Side-chain substitutions in a minibinder against an Erysipelotrichaceae tail assembly chaperone

Target sequence: MEITIKNKTYPLKASFAFLKKIESMDRRTADGTEMDMGLVNAIVMARDTGDMRYLVDLIWALNAGQKPVLERSAVESYLEDECEDPEALLNEVIDFLSRANVCKLRLKKMGIIKEQATENPSLSA

Starting binder sequence: MKVTFEEEGIEFTAEGDKLIVKYKGHTLTIDTKKDDYKEVRKAIKAFLKKIDPKNADKLFVAGLIGLVVVAMYVAKNQ

Structure prediction before any mutation:
């Protein structure tokens, strides 16, 4: 997947660098067990609350380990000033992640989010 | 298996097929085998909004966090 910001194209790859970066953004503990939940939380919050900051996190993390480097502030500015349809962009990112080898199994096992990436309209209701 | 998690004063307990949500002395019990995510989300939202309508939006966010934590814990321990 690629994103073009101010006529410059940046690669977005669902890599292990992406996983490391996004999963580090939200860690919770339940009964002494630490959960790295940044991936699942970012998807759920962006989709179900409309909080665009989680879409920024997803796009920024997807550029991890890629060239040219995409700054977080550039993603923010893109969503503020250039992107005409942020919901369409979010749906494209979620669909990309749902098919990506490094995360599709986890998203499928989580059950609560796999249908929402492609065919589940229930979250709009 | 049993897991307990708290966010913004909302207590989530997953035990067997039940998700138990407690807030300000009130209890909601959900059968996770019968209810899909959409129905669970709606039930939690309505439960929290009825008890504390002033904070409904903040509590809904906390409710979603609790759902994700419990689901991740269950997935990790299977």
């Amino acid at each position: 997947m690629e994103i073009t910001i101010k006529n410059k194209t940046y690669p977005l790859k669902a890599s292990f660098a992406f996983l490391k970066k996004i999963e580090s953004m939200d860690r919770r503990t339940a009964d002494g067990t630490e959960m790295d939940m940044g991936l699942v939380n970012a998807i759920v919050m962006a989709r179900d609350t409309g909080d665009m900051r989680y879409l920024v996190d997803l796009i920024w993390a997807l550029n991890a380990g890629q060239k040219p480097v995409l700054e977080r502030s550039a993603v923010e500015s893109y969503l503020e000033d250039e992107c005409e349809d942020p919901e369409a962009l979010l749906n494209e990112v979620i669909d990309f992640l749902s098919r990506a080898n490094v995360c599709k199994l986890r998203l499928k096992k989580m059950g609560i989010i796999k249908e929402q990436a492609t065919e589940n309209p229930s979250l709009s209701a | 298996m049993k897991v307990t998690f708290e966010e913004e004063g909302i207590e989530f307990t997953a035990e067997g097929d039940k998700l138990i949500v407690k807030y300000k002395g009130h209890t909601l019990t959900i059968d996770t085998k019968k209810d899909d995510y959409k129905e669970v989300r709606k039930a939690i939202k309505a439960f929290l909004k009825k008890i504390d309508p002033k904070n409904a939006d903040k509590l809904f966010v906390a409710g979603l966090i609790g759902l994700v934590v419990v689901a991740m814990y269950v997935a990790k321990n299977q």

The target was a tail assembly chaperone from Erysipelotrichaceae, or possibly one domain of it. The site comprised a pair of strands carrying Arg28, Ala30 and Met35, the loop residue Met37, a helix presenting Val40, Val44, Met45 and Asp48, and a patch around Met110 and Ile112. The 78-residue binder laid its second helix across this surface, with its first strand against the target's strands and its first helix near target Asp48.

All structures and changes in binding were predicted computationally, and none was measured. Each round was built on and compared with the reference, the best design up to that point. Substituted residues always belong to the binder.

In round 1, Lys2 to Glu left predicted affinity about the same and was not retained. Either side chain, on the first strand, only grazed target Asp31, which probably explains why reversing the charge mattered so little.

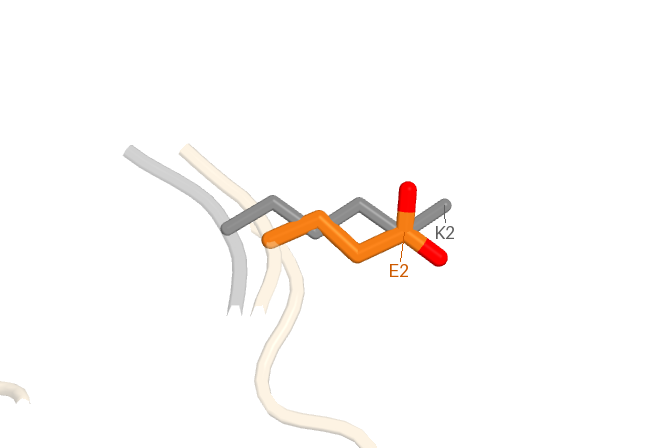
Lys2 to Glu, with the old side chain in gray and the new in orange; target residues, blue in other close-ups, are too distant to appear. Each close-up shows one of several predicted models, with close polar atoms joined by dashes; the text follows the consensus of the predictions, so the two can differ.

Round 2 changed Val61 to Lys, which was expected to enhance affinity, and this variant became the reference. Valine, on the second helix, had rested against target Met45. Lysine kept that contact, reached target Thr49 and formed a salt bridge with target Asp51, while binder Phe60 also settled against Thr49. Lysine's long hydrocarbon stem can pack while its charged tip reaches an acid, and these benefits apparently outweighed the nearby positive charge of target Arg53.

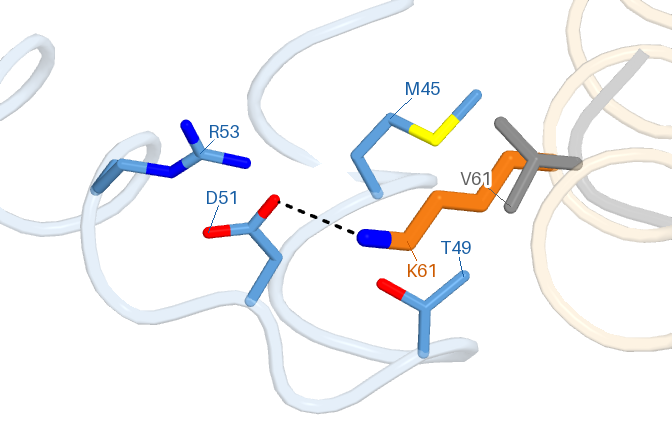
Val61 to Lys, with target Met45, Thr49, Asp51 and Arg53.

Arg41 to Gly, in round 3, was expected to give a weaker binder. This first-helix arginine had packed and formed a salt bridge with target Asp48, despite lying near target Arg47. Glycine made no lasting contact, and its flexibility may also have destabilized the helix.

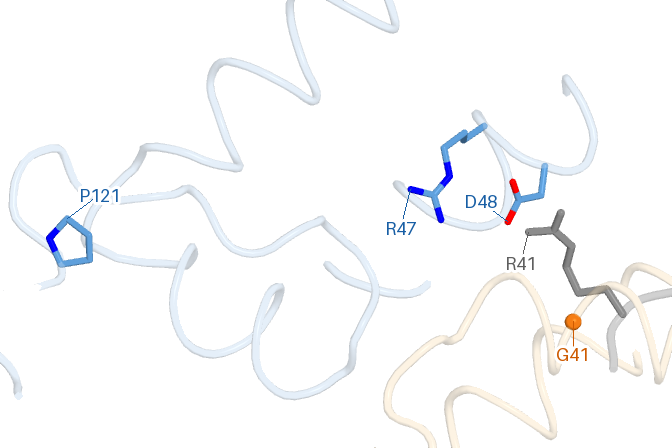
Arg41 to Gly, with target Arg47, Asp48 and Pro121.

With Ile65 to Ala in round 4, the modelled interface deteriorated. Isoleucine had extended from the second helix to target Arg28 and Met45, whereas alanine only skimmed these and target Met37 and Asn41. A methyl group was probably too small to fill the space.

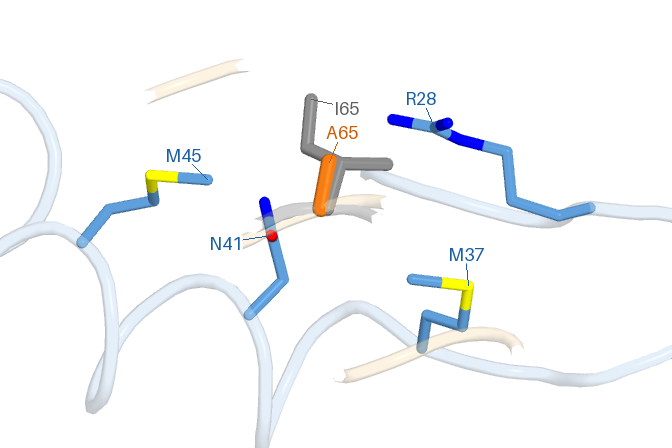
Ile65 to Ala, with target Arg28, Met37, Asn41 and Met45.

Round 5 tested Val3 to Lys, which was expected to reduce affinity sharply. Valine had lain against target Ala30 and Asp31, and the variant could not be placed reliably on the target. A compact, strand-favoring side chain may suit this position better than a long, charged one.

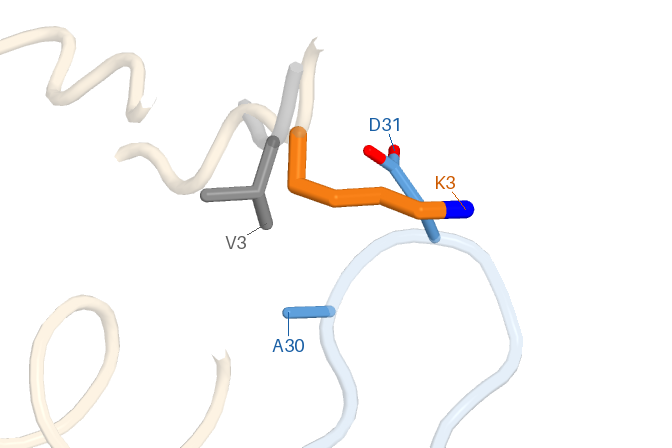
Val3 to Lys, with target Ala30 and Asp31.

In round 6, Phe60 to Ile was expected to produce a much weaker binder. Isoleucine did not maintain the ring's contact with target Thr49, and binder Leu64 lost its packing against target Met45. The shorter, branched side chain may have altered how the second helix was seated.

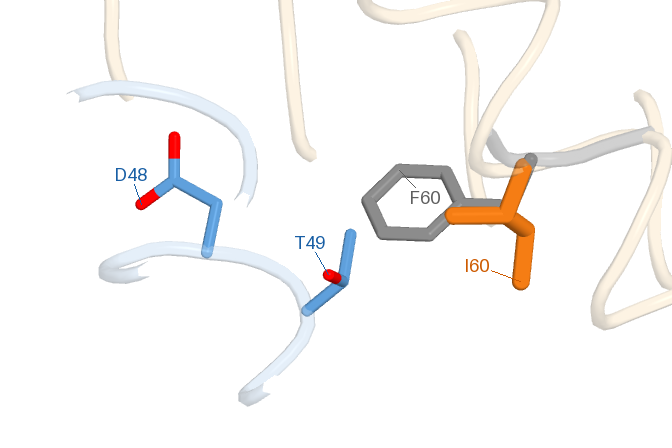
Phe60 to Ile, with target Asp48 and Thr49.

Lys61 to Asn followed in round 7, and the modelled interface deteriorated severely. Lysine had engaged target Met45, Thr49 and Asp51, but no dependable binding arrangement emerged with asparagine. Short and neutral, it presumably offered neither lysine's reach and charge nor the nonpolar surface of the original valine.

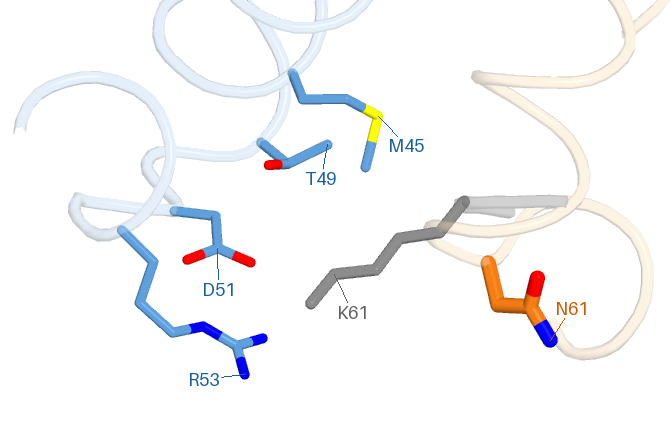
Lys61 to Asn, with target Met45, Thr49, Asp51 and Arg53.

Round 8, Asp36 to Asn, made no appreciable difference to predicted affinity, so the reference stood. This loop residue exchanged glancing contacts with target Pro121 and Leu123 for packing against target Glu115, suggesting that its charge contributed little in this design.

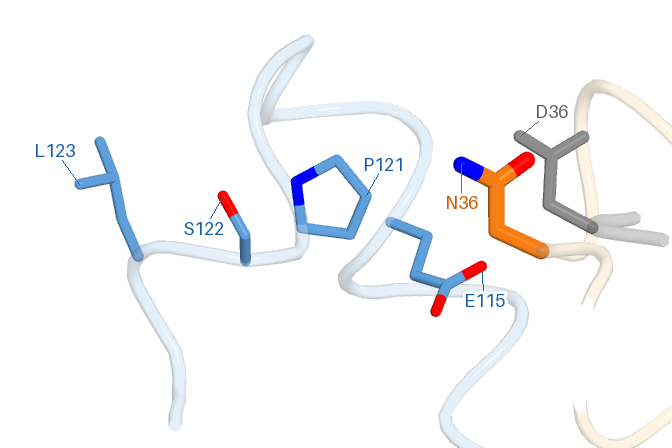
Binder Asp36 to Asn, with target Glu115, Pro121, Ser122 and Leu123.

Round 9 combined Thr4 to Tyr, Tyr73 to Ile and Gln78 to Asp, and the result was expected to be a far weaker binder. In the reference, Thr4 had made a backbone hydrogen bond to target Asp31, Tyr73 had packed against target Thr33, and the terminal Gln78 had no stable partner. The variant's position on the target was uncertain, and the loss could not be assigned to any one substitution.

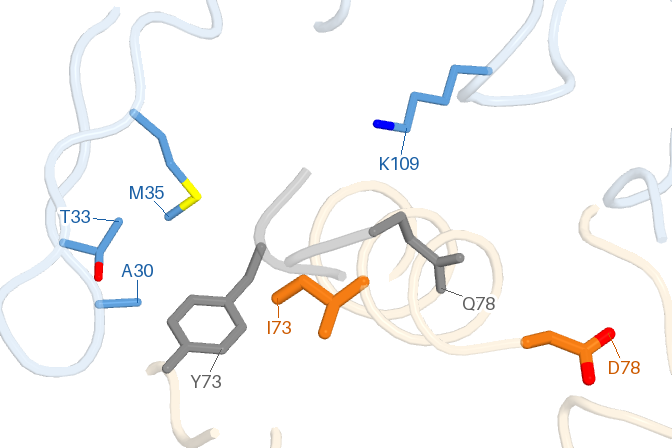
Tyr73 to Ile and Gln78 to Asp, laid onto the reference pose, with target Ala30, Thr33, Met35 and Lys109.

In round 10, Val68 to Asn was expected to enhance affinity greatly and was carried forward. Valine had sat in the middle of the second helix against target Met37, Val40 and Val44. Asparagine kept the Val40 contact and formed a hydrogen bond with target Asn41. A polar group is usually costly in such nonpolar surroundings, but here the amide had a partner that valine could not satisfy, a plausible source of the gain. Elsewhere, binder Tyr37, Met72 and Tyr73 gained packing against target Gly111, Arg106 and Met35, respectively, while hydrogen bonds to target Asp48 and the target's Glu34 backbone were lost.

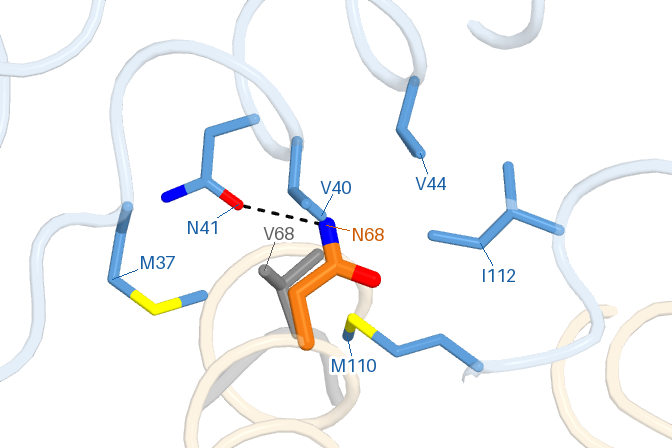
Val68 to Asn, with target Met37, Val40, Asn41 and Val44.

Round 11 brought together Lys24 to Asn, Phe60 to Trp and Ile65 to Ala, and the modelled interface deteriorated greatly. Loop position 24 had no persistent contact in either form. Tryptophan only brushed target Asp48 and Thr49, and alanine gave up close packing against target Met45. Ala65 had already been unfavorable alone, though the other substitutions may have added to the loss.

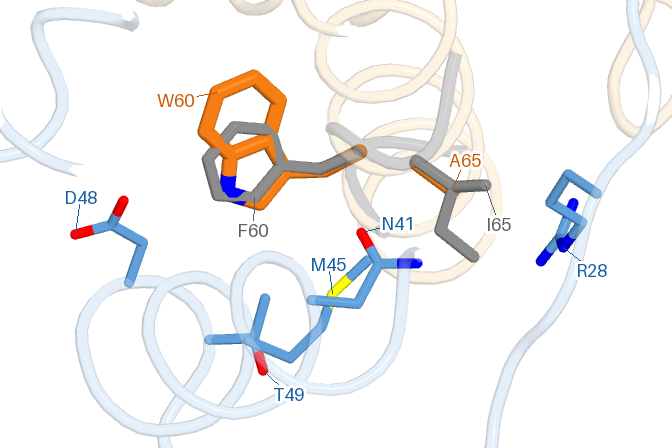
Ile65 to Ala and Phe60 to Trp, with target Arg28, Asn41, Met45, Asp48 and Thr49.

Round 12 combined Phe5 to Tyr, Lys38 to Asp and Ala75 to Leu. The modelled interface improved, and all three entered the reference. Where phenylalanine had packed against target Arg28, tyrosine hydrogen-bonded to it and lay against target Thr29 and Ala30. Leucine, late in the second helix, reached target Lys109, which alanine had not. Asp38, on the first helix, made only marginal contact with target Arg47 and Lys114, and binder Asp36 gained a salt bridge to the latter. Each change was chemically plausible, but their contributions were not separated.

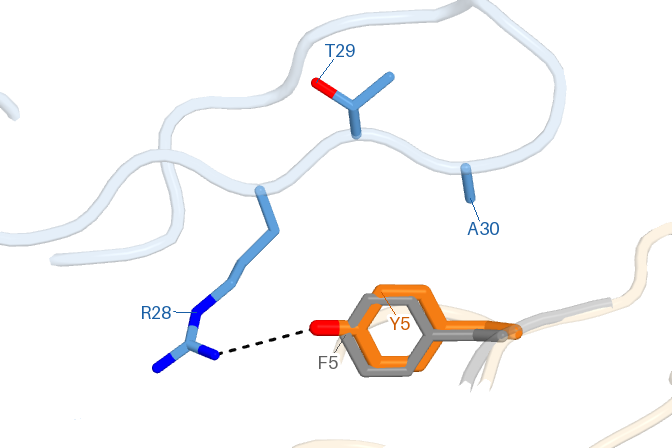
Phe5 to Tyr, with target Arg28, Thr29 and Ala30.

Met72 to Ile, in round 13, was expected to reduce affinity. Both side chains met target Met35, Met37 and Met110, but isoleucine touched target Val40 in place of Arg106, and binder Lys76 lost its contact with Met35. New contacts elsewhere, including a salt bridge from binder Asp38 to target Arg47, did not compensate. Flexible, unbranched methionine may fit this methionine-rich patch more closely.

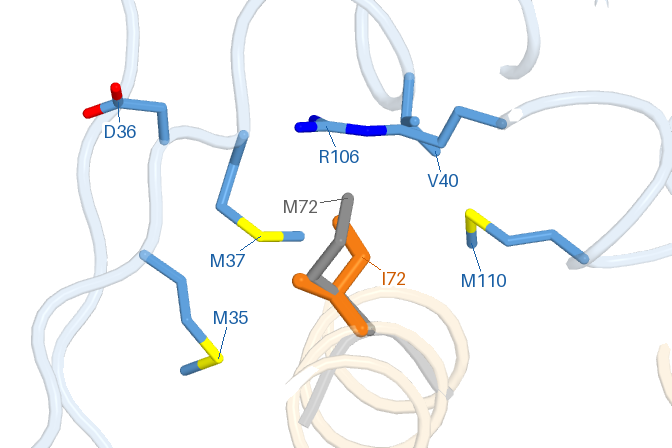
Met72 to Ile, with target Met35, Met37, Val40, Arg106 and Met110.

Round 14 changed Arg41 to His, and the variant was expected to be a weaker binder. Histidine still packed against target Asp48 but formed no salt bridge. Together with the glycine result, this suggested that the charge pair was what made arginine useful.

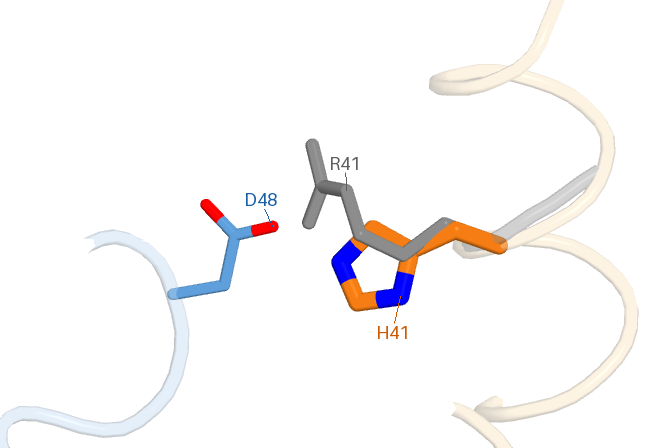
Arg41 to His, with target Asp48.

In round 15, Glu7 to Ile, Lys61 to Trp and Asn68 to Leu were together expected to reduce affinity substantially. They removed, respectively, the salt bridges to target Arg28 and Asp51 and the hydrogen bond to target Asn41. Tryptophan still lay against target Met45, and leucine met target Val40, Val44 and Ile112. Nonpolar packing apparently could not replace the polar pairings, although the cost of each remained unknown.

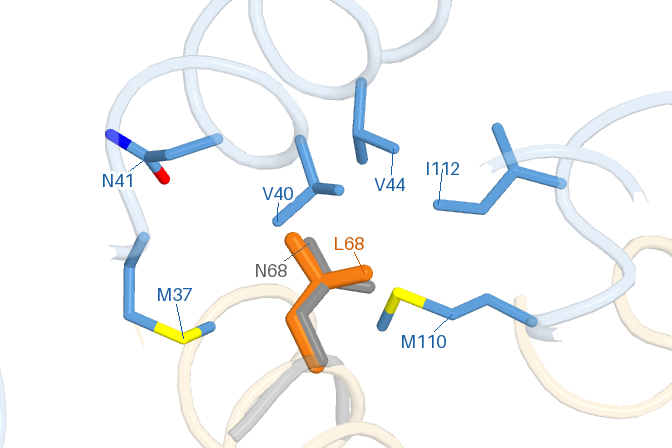
Asn68 to Leu, with target Val40, Asn41, Val44 and Ile112.

Round 16 introduced Thr4 to His, Tyr5 to Trp and Tyr37 to Val, giving what was expected to be a much weaker binder. Histidine lost threonine's faint contact with target Asp31, and tryptophan packed against target Arg28 and Ala30 without the hydrogen bond. Valine touched target Met110 instead of Gly111 and Ile112. Binder Arg41 also lost its salt bridge to target Asp48, and binder Asn68 its packing against target Val40, so the combined effect seemed to extend beyond the substituted positions.

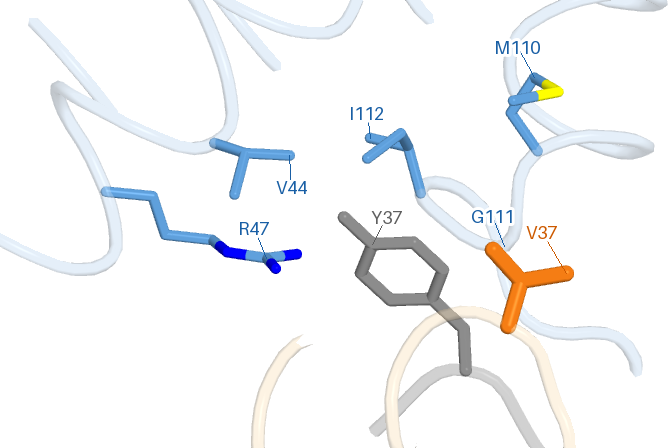
Tyr37 to Val, with target Val44, Arg47, Met110, Gly111 and Ile112.

With Asp38 to Asn in round 17, predicted affinity was essentially unchanged, and the reference was kept. The marginal contacts with target Arg47 and Lys114 disappeared, implying that a negative charge here was not needed for the gain in round 12.

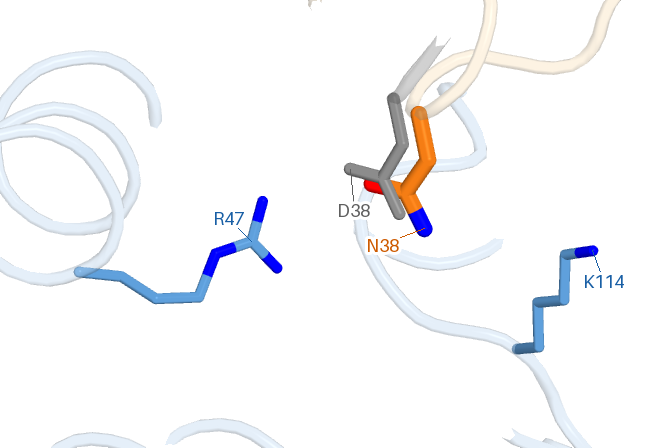
Asp38 to Asn, with target Arg47 and Lys114.

Round 18 tested Tyr37 to Glu, Phe60 to Tyr and Lys76 to His, and the modelled interface deteriorated sharply. Glutamate kept contact with target Gly111 but not Ile112, while positions 60 and 76 still met target Thr49 and Met35, respectively. Binder Tyr5 lost its hydrogen bond to target Arg28. These modest changes did not fully explain so large a decline.

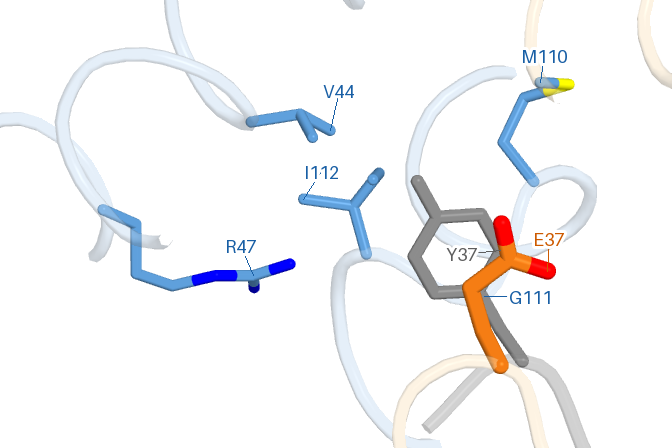
Tyr37 to Glu, with target Val44, Arg47, Met110, Gly111 and Ile112.

The best design overall came from round 12 and carried Phe5 to Tyr, Lys38 to Asp, Val61 to Lys, Val68 to Asn and Ala75 to Leu. Its interface was predicted with confidence, and it was expected to be a far stronger binder than the starting design.

Final binder sequence: MKVTYEEEGIEFTAEGDKLIVKYKGHTLTIDTKKDDYDEVRKAIKAFLKKIDPKNADKLFKAGLIGLNVVAMYVLKNQ

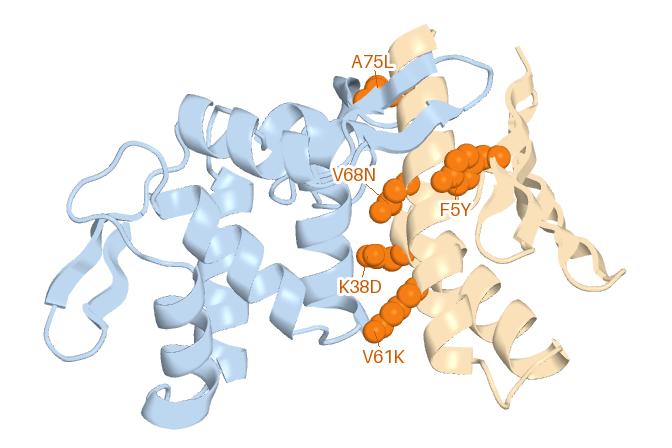
The final complex, with the target in pale blue, the binder in pale orange and side chains that differ from the start as orange spheres.

Taken together, the predictions favored a second helix that combined close packing with well-placed polar groups. The clearest gains came from asparagine at binder position 68, hydrogen-bonded to target Asn41, and lysine at 61, paired with target Asp51. Around these, single substitutions supported phenylalanine at 60, a bulky nonpolar residue at 65 and flexible methionine at 72. On the flanks, they supported compact valine at 3 and arginine at 41, opposite target Asp48. Tyrosines at binder positions 5, 37 and 73, glutamate at 7 and leucine at 75 were supported only by combined substitutions, while positions 2, 36 and 38 tolerated the changes tried. The predictions disfavored removing the positive charge at 41 or 61, shrinking 65, placing isoleucine at 60 or 72, putting lysine at 3, and trading the polar pairings as a group for hydrophobic bulk.